Interviewer: What is the target?

Designer: A bacterial MqsA-type zinc finger protein, possibly just one domain of it. The site spans strands, loops and an adjoining helix, mixing hydrophobic and charged side chains.

Interviewer: The target reads: MKYIDEKCAVCGGQMIEKKVEKLLRGGKNMASVNVTAEVCLHCGERFYSPQIIERFEEIELELEREKTQNFQMVGHAFQIAF

The starting antibody Fv reads: VH: QVQLQESGPGLVKPSETLSLTCTVSGGSLSRVVSALGWIRQPPGKGLEWIGSINPSGNTYYNPSLKSRVTISVDTSKNQFSLKMNSMTAADTAVYYCARMLISDRIHTNGKPTFFVQYWGQGTLVTVSS VL: QSALTQPPSVSGAPGQRVAISCTGSSANIEAGHAIHWYQQLPRTAPKLLIYGPNIRVSGVPDRFSGSQSGTSASLVITGLQPEDEADYFCQSQDYKSNGAVFGTGTKVTVL

Co-folded model of the target and the binder:
Amino acid sequence: MKYIDEKCAVCGGQMIEKKVEKLLRGGKNMASVNVTAEVCLHCGERFYSPQIIERFEEIELELEREKTQNFQMVGHAFQIAF
Amino acid sequence: QVQLQESGPGLVKPSETLSLTCTVSGGSLSRVVSALGWIRQPPGKGLEWIGSINPSGNTYYNPSLKSRVTISVDTSKNQFSLKMNSMTAADTAVYYCARMLISDRIHTNGKPTFFVQYWGQGTLVTVSS
Amino acid sequence: QSALTQPPSVSGAPGQRVAISCTGSSANIEAGHAIHWYQQLPRTAPKLLIYGPNIRVSGVPDRFSGSQSGTSASLVITGLQPEDEADYFCQSQDYKSNGAVFGTGTKVTVL
Repeated sequence: MKYIDEKCAVCGGQMIEKKVEKLLRGGKNMASVNVTAEVCLHCGERFYSPQIIERFEEIELELEREKTQNFQMVGHAFQIAF
Repeated sequence: QVQLQESGPGLVKPSETLSLTCTVSGGSLSRVVSALGWIRQPPGKGLEWIGSINPSGNTYYNPSLKSRVTISVDTSKNQFSLKMNSMTAADTAVYYCARMLISDRIHTNGKPTFFVQYWGQGTLVTVSS
Repeated sequence: QSALTQPPSVSGAPGQRVAISCTGSSANIEAGHAIHWYQQLPRTAPKLLIYGPNIRVSGVPDRFSGSQSGTSASLVITGLQPEDEADYFCQSQDYKSNGAVFGTGTKVTVL
């Protein structure tokens, strides 16, 4: 566990660096990525590097355009009528 | 705890280049999750984002200023800088250095969000002949 | 580029409620861009007040609240105090330039 020496910019809580799962959506497609973020232990707010944000935007566009042949399929998603 | 302080000339002649430096204290300049940038405020007016630099060294500039602006980092001095060419009277403003964060959209309906975490104290730059 | 529109000024007596609008486009507010709010006390730098749309940062009194809907965001101050006299700015993001877009600013006067 790697503690960050600065407090949360939103709530003032203790910050740690950890890997998190981020779900990204583009069109009808979704992807899961694991990335390193700084996370507040109190409010749960996540902070990302600008480079990771740029990558999220690229992935979302690839998902929207269905350019997913290099992505690993991990399961199925279902739409449920209520 | 983290503090930002601008330094540089308060007076610049028209057509000359503005050069400002921001010194970071009470923390590291090289925060992976932050971007460093510059914002200005003409007297009695609103705020205008000038540009930013990422930890990777990539720079992003306000399109209306892009041709005149350079932002750079000197990690050995815990500093970053603004150069703005071809100054005119319209560039008279208080200049702030800033540290910005990008956060998850847990509290918003949509996209990752930029906000300014820390502002410098601001330095007035007057462009006068 | 395109600034967010705010009224130039609002005023109220101590204890009253004031509201500051921040109007953007569908490419700004309606598209899910969070709107942050900054307070700028006289002759000081701005500071983050509301992490958008509605979270007060640590140390901000609960008389400040934020909201956004449609193409508008709003900052409300209830129980107005003399120390609330300041300029207030809203802020959205421009992902194309990876930068901030600020509102035109509102001066709050306490009568």

Designer: Numbering is sequential along each chain. Binder residues carry VH or VL; all others are the target's. Every structure and change in binding here is computed, not measured. Each mutant is compared with the baseline, the best design so far.

Interviewer: VH Arg99, in CDR-H3, forms a salt bridge with Glu6. Would arginine 99 to proline tighten or loosen the grip?

Designer: Loosen it greatly, by prediction. No reliable pose emerges, so new contacts are unknown. Proline removes the charge and constrains the backbone, and either could be responsible. We keep arginine.

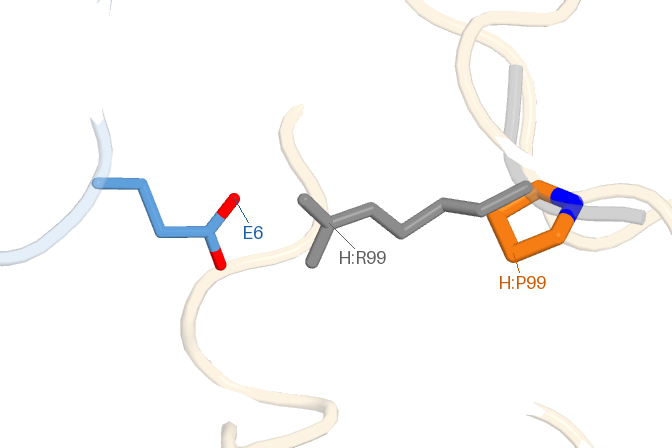
VH arginine 99 to proline, laid onto the earlier pose near Glu6, with the old side chain gray, the new orange and target residues blue. The close-ups each come from a single predicted structure, whose polar contacts are dashed; a bond that most other predictions lack is treated as absent in the text.

Interviewer: Take VH arginine 31 to serine, isoleucine 102 to tyrosine and glutamine 117 to alanine together. VH Arg31 pairs with Glu6 and Glu38, VH Ile102 touches Pro50 and Ile53 and bonds to Tyr48's backbone, and VH Gln117 meets Ala9. Is that favourable?

Designer: It is predicted to be neutral, so the baseline stays. The serine loses both salt bridges, the alanine only grazes Ala9, and the tyrosine preserves its predecessor's contacts. VH Phe115 leaves Ala9 and Phe47, while gains elsewhere, including a VH Lys111 salt bridge to Glu60, may compensate.

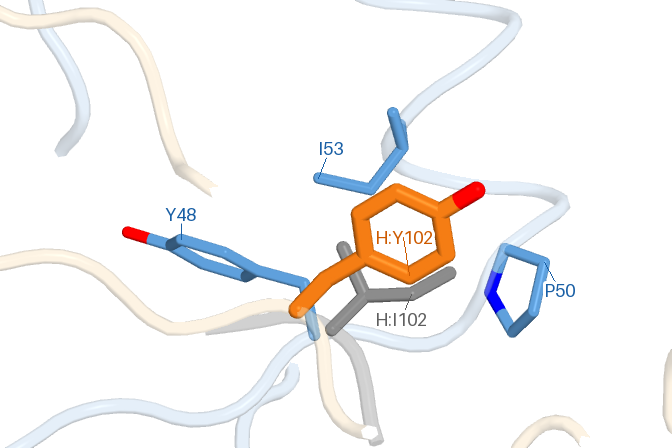
VH isoleucine 102 to tyrosine, with Tyr48, Pro50 and Ile53.

Interviewer: VH Ala35, in CDR-H1, just brushes Pro50. Is alanine 35 to leucine bad news?

Designer: No, predicted binding rises, and this becomes the baseline. Leucine rests against Pro50, as does VH Tyr60 now, although VH Pro55 leaves it and VH Asp104 loses its salt bridge to Arg46. The larger hydrophobic side chain probably fills space beside the proline ring.

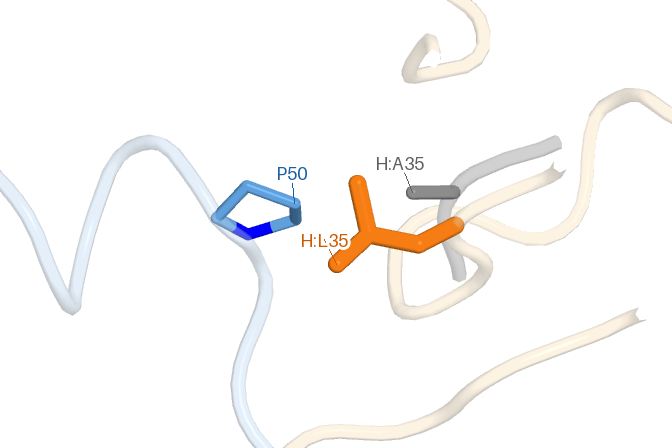
VH alanine 35 to leucine, with Pro50.

Interviewer: Nearby, VH Val33 lies against Glu38, Phe47 and Tyr48. What does valine 33 to isoleucine do to the strength of the complex?

Designer: Nothing notable in the prediction, so valine stays. Isoleucine touches the same residues, while VH Tyr60 slips off Pro50. The extra carbon apparently fits but adds little.

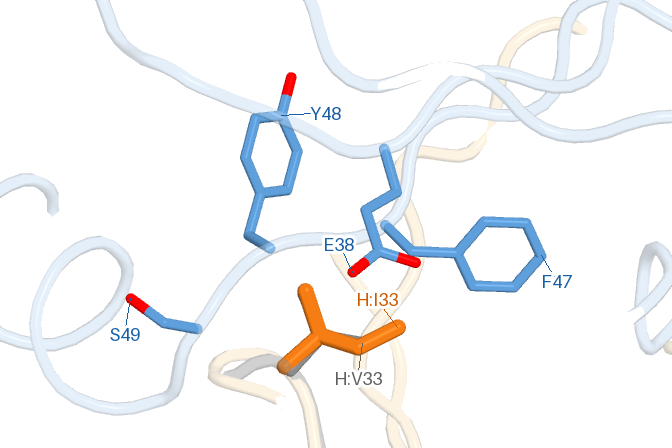
VH valine 33 to isoleucine, with Glu38, Phe47, Tyr48 and Ser49.

Interviewer: VH Val32 skims Ser49 and Pro50. Would valine 32 to serine tighten or loosen the hold?

Designer: Likely neither, as modelled, and it is set aside. Serine skims those and Glu17, and VH Arg105 packs less against Glu45. This position seems too peripheral for its polarity to matter.

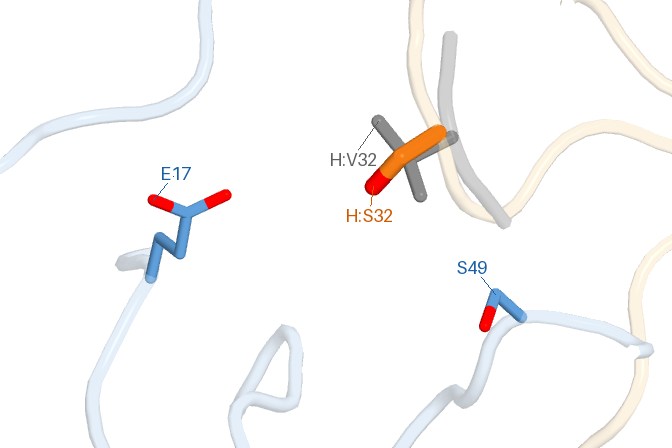
VH valine 32 to serine, with Glu17 and Ser49.

Interviewer: VL Tyr51, in the framework, contacts Val10 and hydrogen-bonds to Glu45. Is tyrosine 51 to leucine favourable?

Designer: The prediction is neutral, so tyrosine remains. Leucine scarcely reaches either residue, but VH Ser103 picks up a hydrogen bond to Glu45, perhaps offsetting the loss.

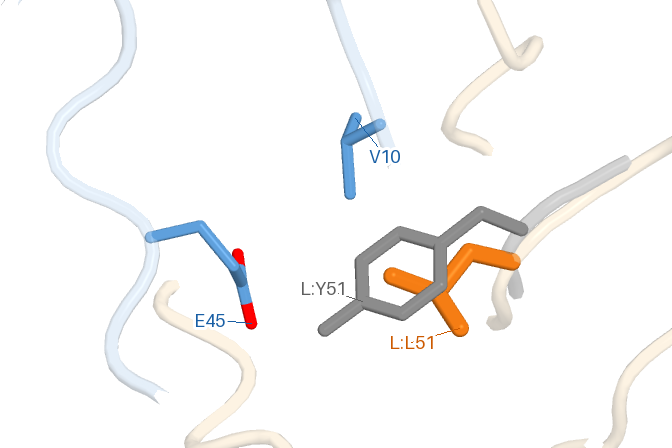
VL tyrosine 51 to leucine, with Val10 and Glu45.

Interviewer: Now combine VH valine 33 to tyrosine, VH arginine 105 to asparagine and VL serine 58 to leucine. The valine touches Glu38, Phe47 and Tyr48, the arginine pairs with Glu45, and the serine bonds to Val10's backbone. Bad news?

Designer: Yes, predicted binding suffers, and we keep none of them. The tyrosine hydrogen-bonds to Glu17 and reaches Ala37 and Ser49, but leaves Phe47. The asparagine trades the salt bridge for a backbone hydrogen bond. The leucine retains the Val10 bond and touches Cys11. Losing Phe47 packing or the charge pair could explain it, but the edits are not separated.

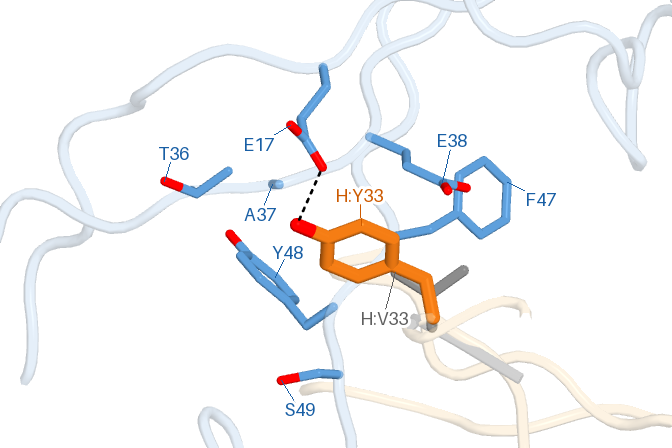
VH valine 33 to tyrosine, with target residues including Glu17, Glu38, Phe47 and Tyr48.

Interviewer: VL Glu30, in CDR-L1, has no lasting target contact. How does glutamate 30 to glycine affect the complex's strength?

Designer: No notable change is expected, and the baseline stands. Glycine makes no contact either, so the charge there probably matters little.

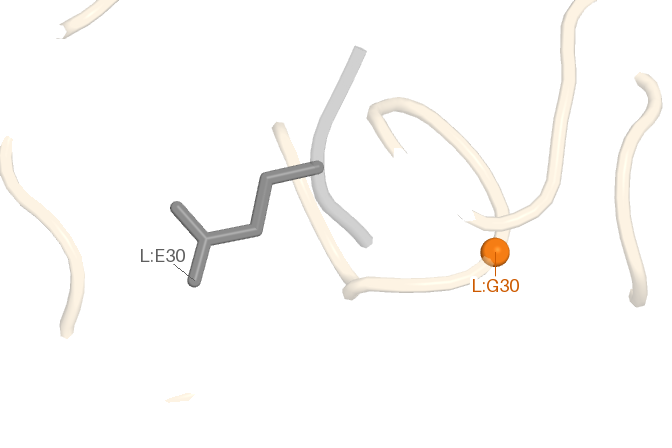
VL glutamate 30 to glycine, with the old binder laid onto the new pose and no target residue close enough to draw.

Interviewer: Back to VH Val32, brushing Ser49 and Pro50. Does valine 32 to threonine tighten or loosen things?

Designer: Neither, by prediction, so valine stays. Threonine adds only glancing contacts with Glu17 and Glu38. Like serine, it offers a hydroxyl that finds no firm partner.

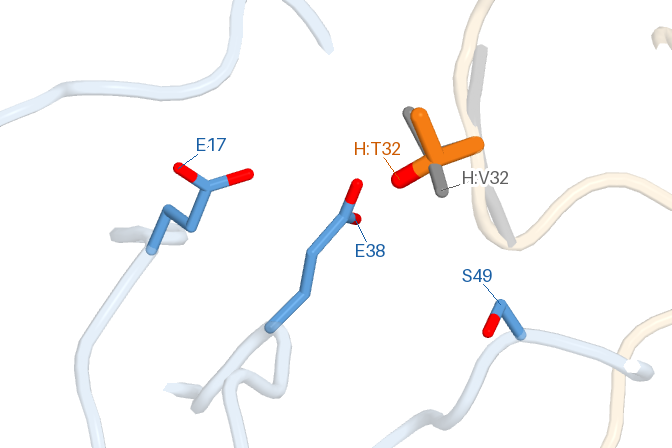
VH valine 32 to threonine, with Glu17, Glu38 and Ser49.

Interviewer: Consider VH valine 33 to isoleucine, isoleucine 102 to tyrosine and isoleucine 106 to glutamate. The first touches Glu38, Phe47 and Tyr48, the second Tyr48, Pro50 and Ile53, and the third nothing steadily. Is the combination favourable?

Designer: Yes, it is predicted to be, and all three enter the baseline. VH Ile33 adds Ser49. VH Tyr102 keeps the Tyr48 backbone bond and Ile53 contact but leaves Pro50. VH Glu106 forms a salt bridge with Arg46. Elsewhere, VH Lys111 pairs with Glu60, and VH Pro112 gains Tyr48 and Phe56. Complementing Arg46 plausibly helps, though no mutant isolates that edit.

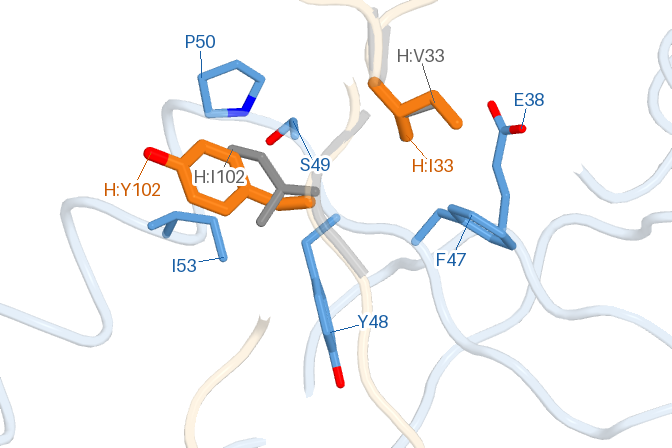
VH valine 33 to isoleucine and isoleucine 102 to tyrosine, with Glu38, Phe47, Tyr48, Ser49, Pro50 and Ile53.

Interviewer: With VH Tyr102 against Ile53 and bonded to Tyr48's backbone, is tyrosine 102 to aspartate bad news?

Designer: Yes, modelled binding falls, so tyrosine stays. Aspartate keeps both contacts, though VH Lys111 loses Glu60. A small charged group probably suits Ile53's hydrophobic surface less than isoleucine or tyrosine does.

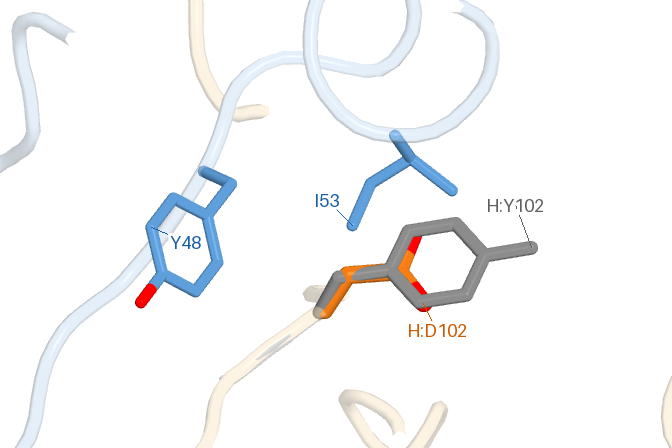
VH tyrosine 102 to aspartate, with Tyr48 and Ile53.

Interviewer: VH Asn109, also in CDR-H3, makes no consistent contact. What does asparagine 109 to aspartate do to the complex?

Designer: Nothing notable to its predicted strength, and we leave it out. Aspartate touches Leu23 and pairs with Arg25, while the VH Lys111 bridge to Glu60 disappears. One charge pair may simply replace another.

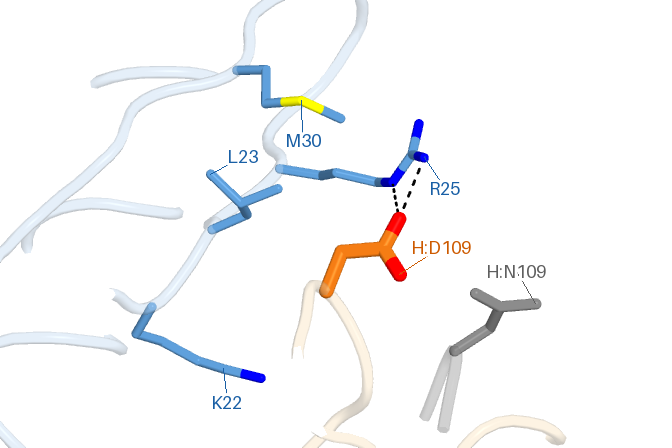
VH asparagine 109 to aspartate, with the old binder laid onto the new pose, near Lys22, Leu23, Arg25 and Met30.

Interviewer: VL His33, in CDR-L1, sits clear of the target. Would histidine 33 to tyrosine tighten or loosen the grip?

Designer: Probably neither, as computed, so histidine remains. The larger ring also appears to be out of reach.

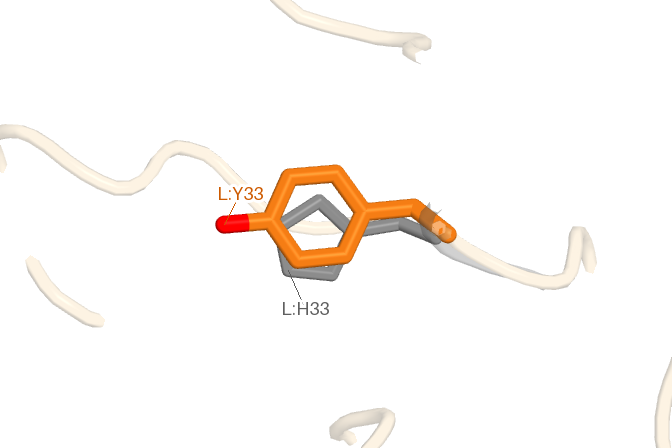
VL histidine 33 to tyrosine, with no target residue close enough to draw.

Interviewer: VL Ser58, in CDR-L2, bonds to Val10's backbone and touches Cys11. Is serine 58 to arginine favourable?

Designer: It is neutral in the prediction, and serine stays. Arginine keeps Cys11, loses the backbone bond and finds no salt bridge. That bond may contribute little.

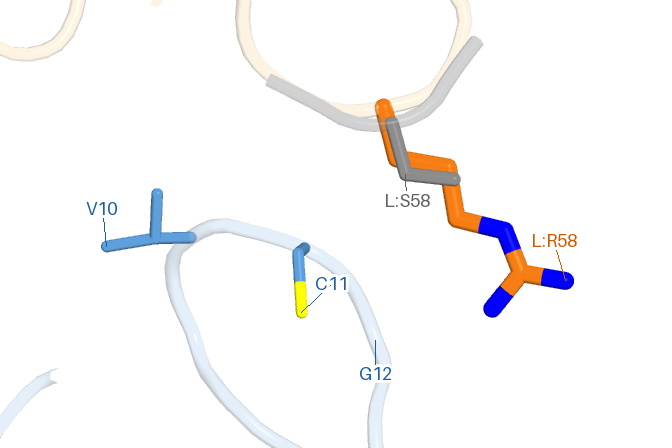
VL serine 58 to arginine, with Val10, Cys11 and Gly12.

Interviewer: VH Leu35 rests against Pro50. Is leucine 35 to isoleucine bad news?

Designer: No, predicted binding improves, and we adopt it. Isoleucine keeps Pro50 and VH Pro55 regains it, while VH Tyr60 packs less against Glu54. Branching nearer the backbone may seat the proline better, though the contacts alone do not settle this.

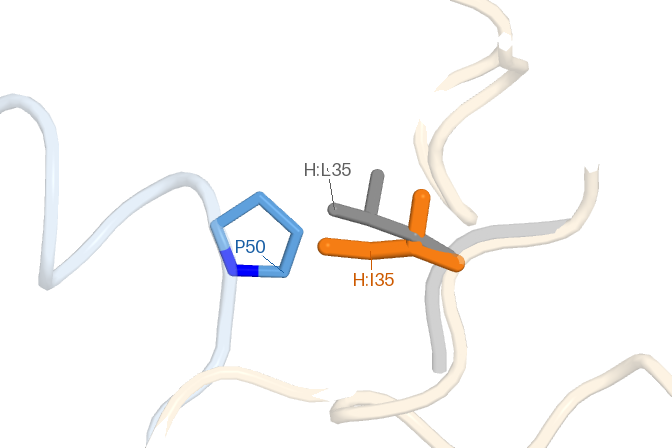
VH leucine 35 to isoleucine, with Pro50.

Interviewer: Which design is best overall?

Designer: That one, with VH Ile33, Ile35, Tyr102 and Glu106. It is predicted to bind far better than the start, with a confidently modelled interface.

Its sequence is: VH: QVQLQESGPGLVKPSETLSLTCTVSGGSLSRVISILGWIRQPPGKGLEWIGSINPSGNTYYNPSLKSRVTISVDTSKNQFSLKMNSMTAADTAVYYCARMLYSDREHTNGKPTFFVQYWGQGTLVTVSS VL: QSALTQPPSVSGAPGQRVAISCTGSSANIEAGHAIHWYQQLPRTAPKLLIYGPNIRVSGVPDRFSGSQSGTSASLVITGLQPEDEADYFCQSQDYKSNGAVFGTGTKVTVL

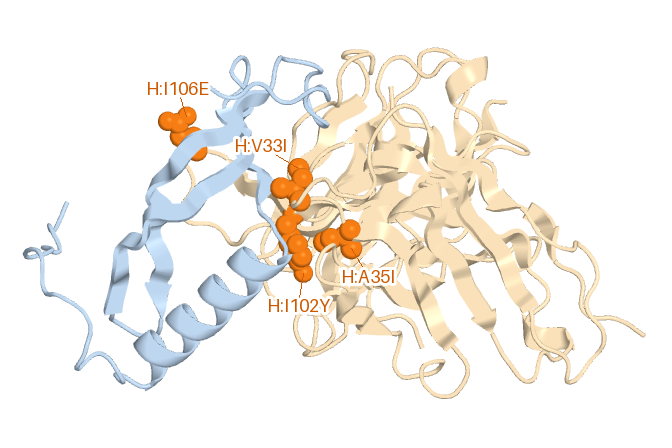
The whole final complex, with the target pale blue, the binder pale orange and side chains that differ from the start as orange spheres.

Interviewer: What does this target want from a binder?

Designer: The predictions favour hydrophobic cover over Phe47, Tyr48, Pro50 and Ile53. That means a branched side chain at VH 35, best isoleucine, valine or isoleucine at VH 33, and tyrosine or isoleucine at VH 102. VH Leu101, Pro112 and Phe115 extend that cover, while VH Tyr102 and Asp104 anchor CDR-H3 through backbone bonds to Tyr48 and Arg46.

Around this patch, the models retain complementary charges: VH Arg99 with Glu6, VH Arg105 with Glu45 and VH Asp104 with Lys22. VH Glu106 lies against Arg46, though its salt bridge does not persist in the final model.

Avoid proline at VH 99 and aspartate at VH 102, and be wary of combining tyrosine at VH 33 with loss of VH Arg105. The edits tried at VH 32, at VH 109 and in VL alone bring no predicted gain.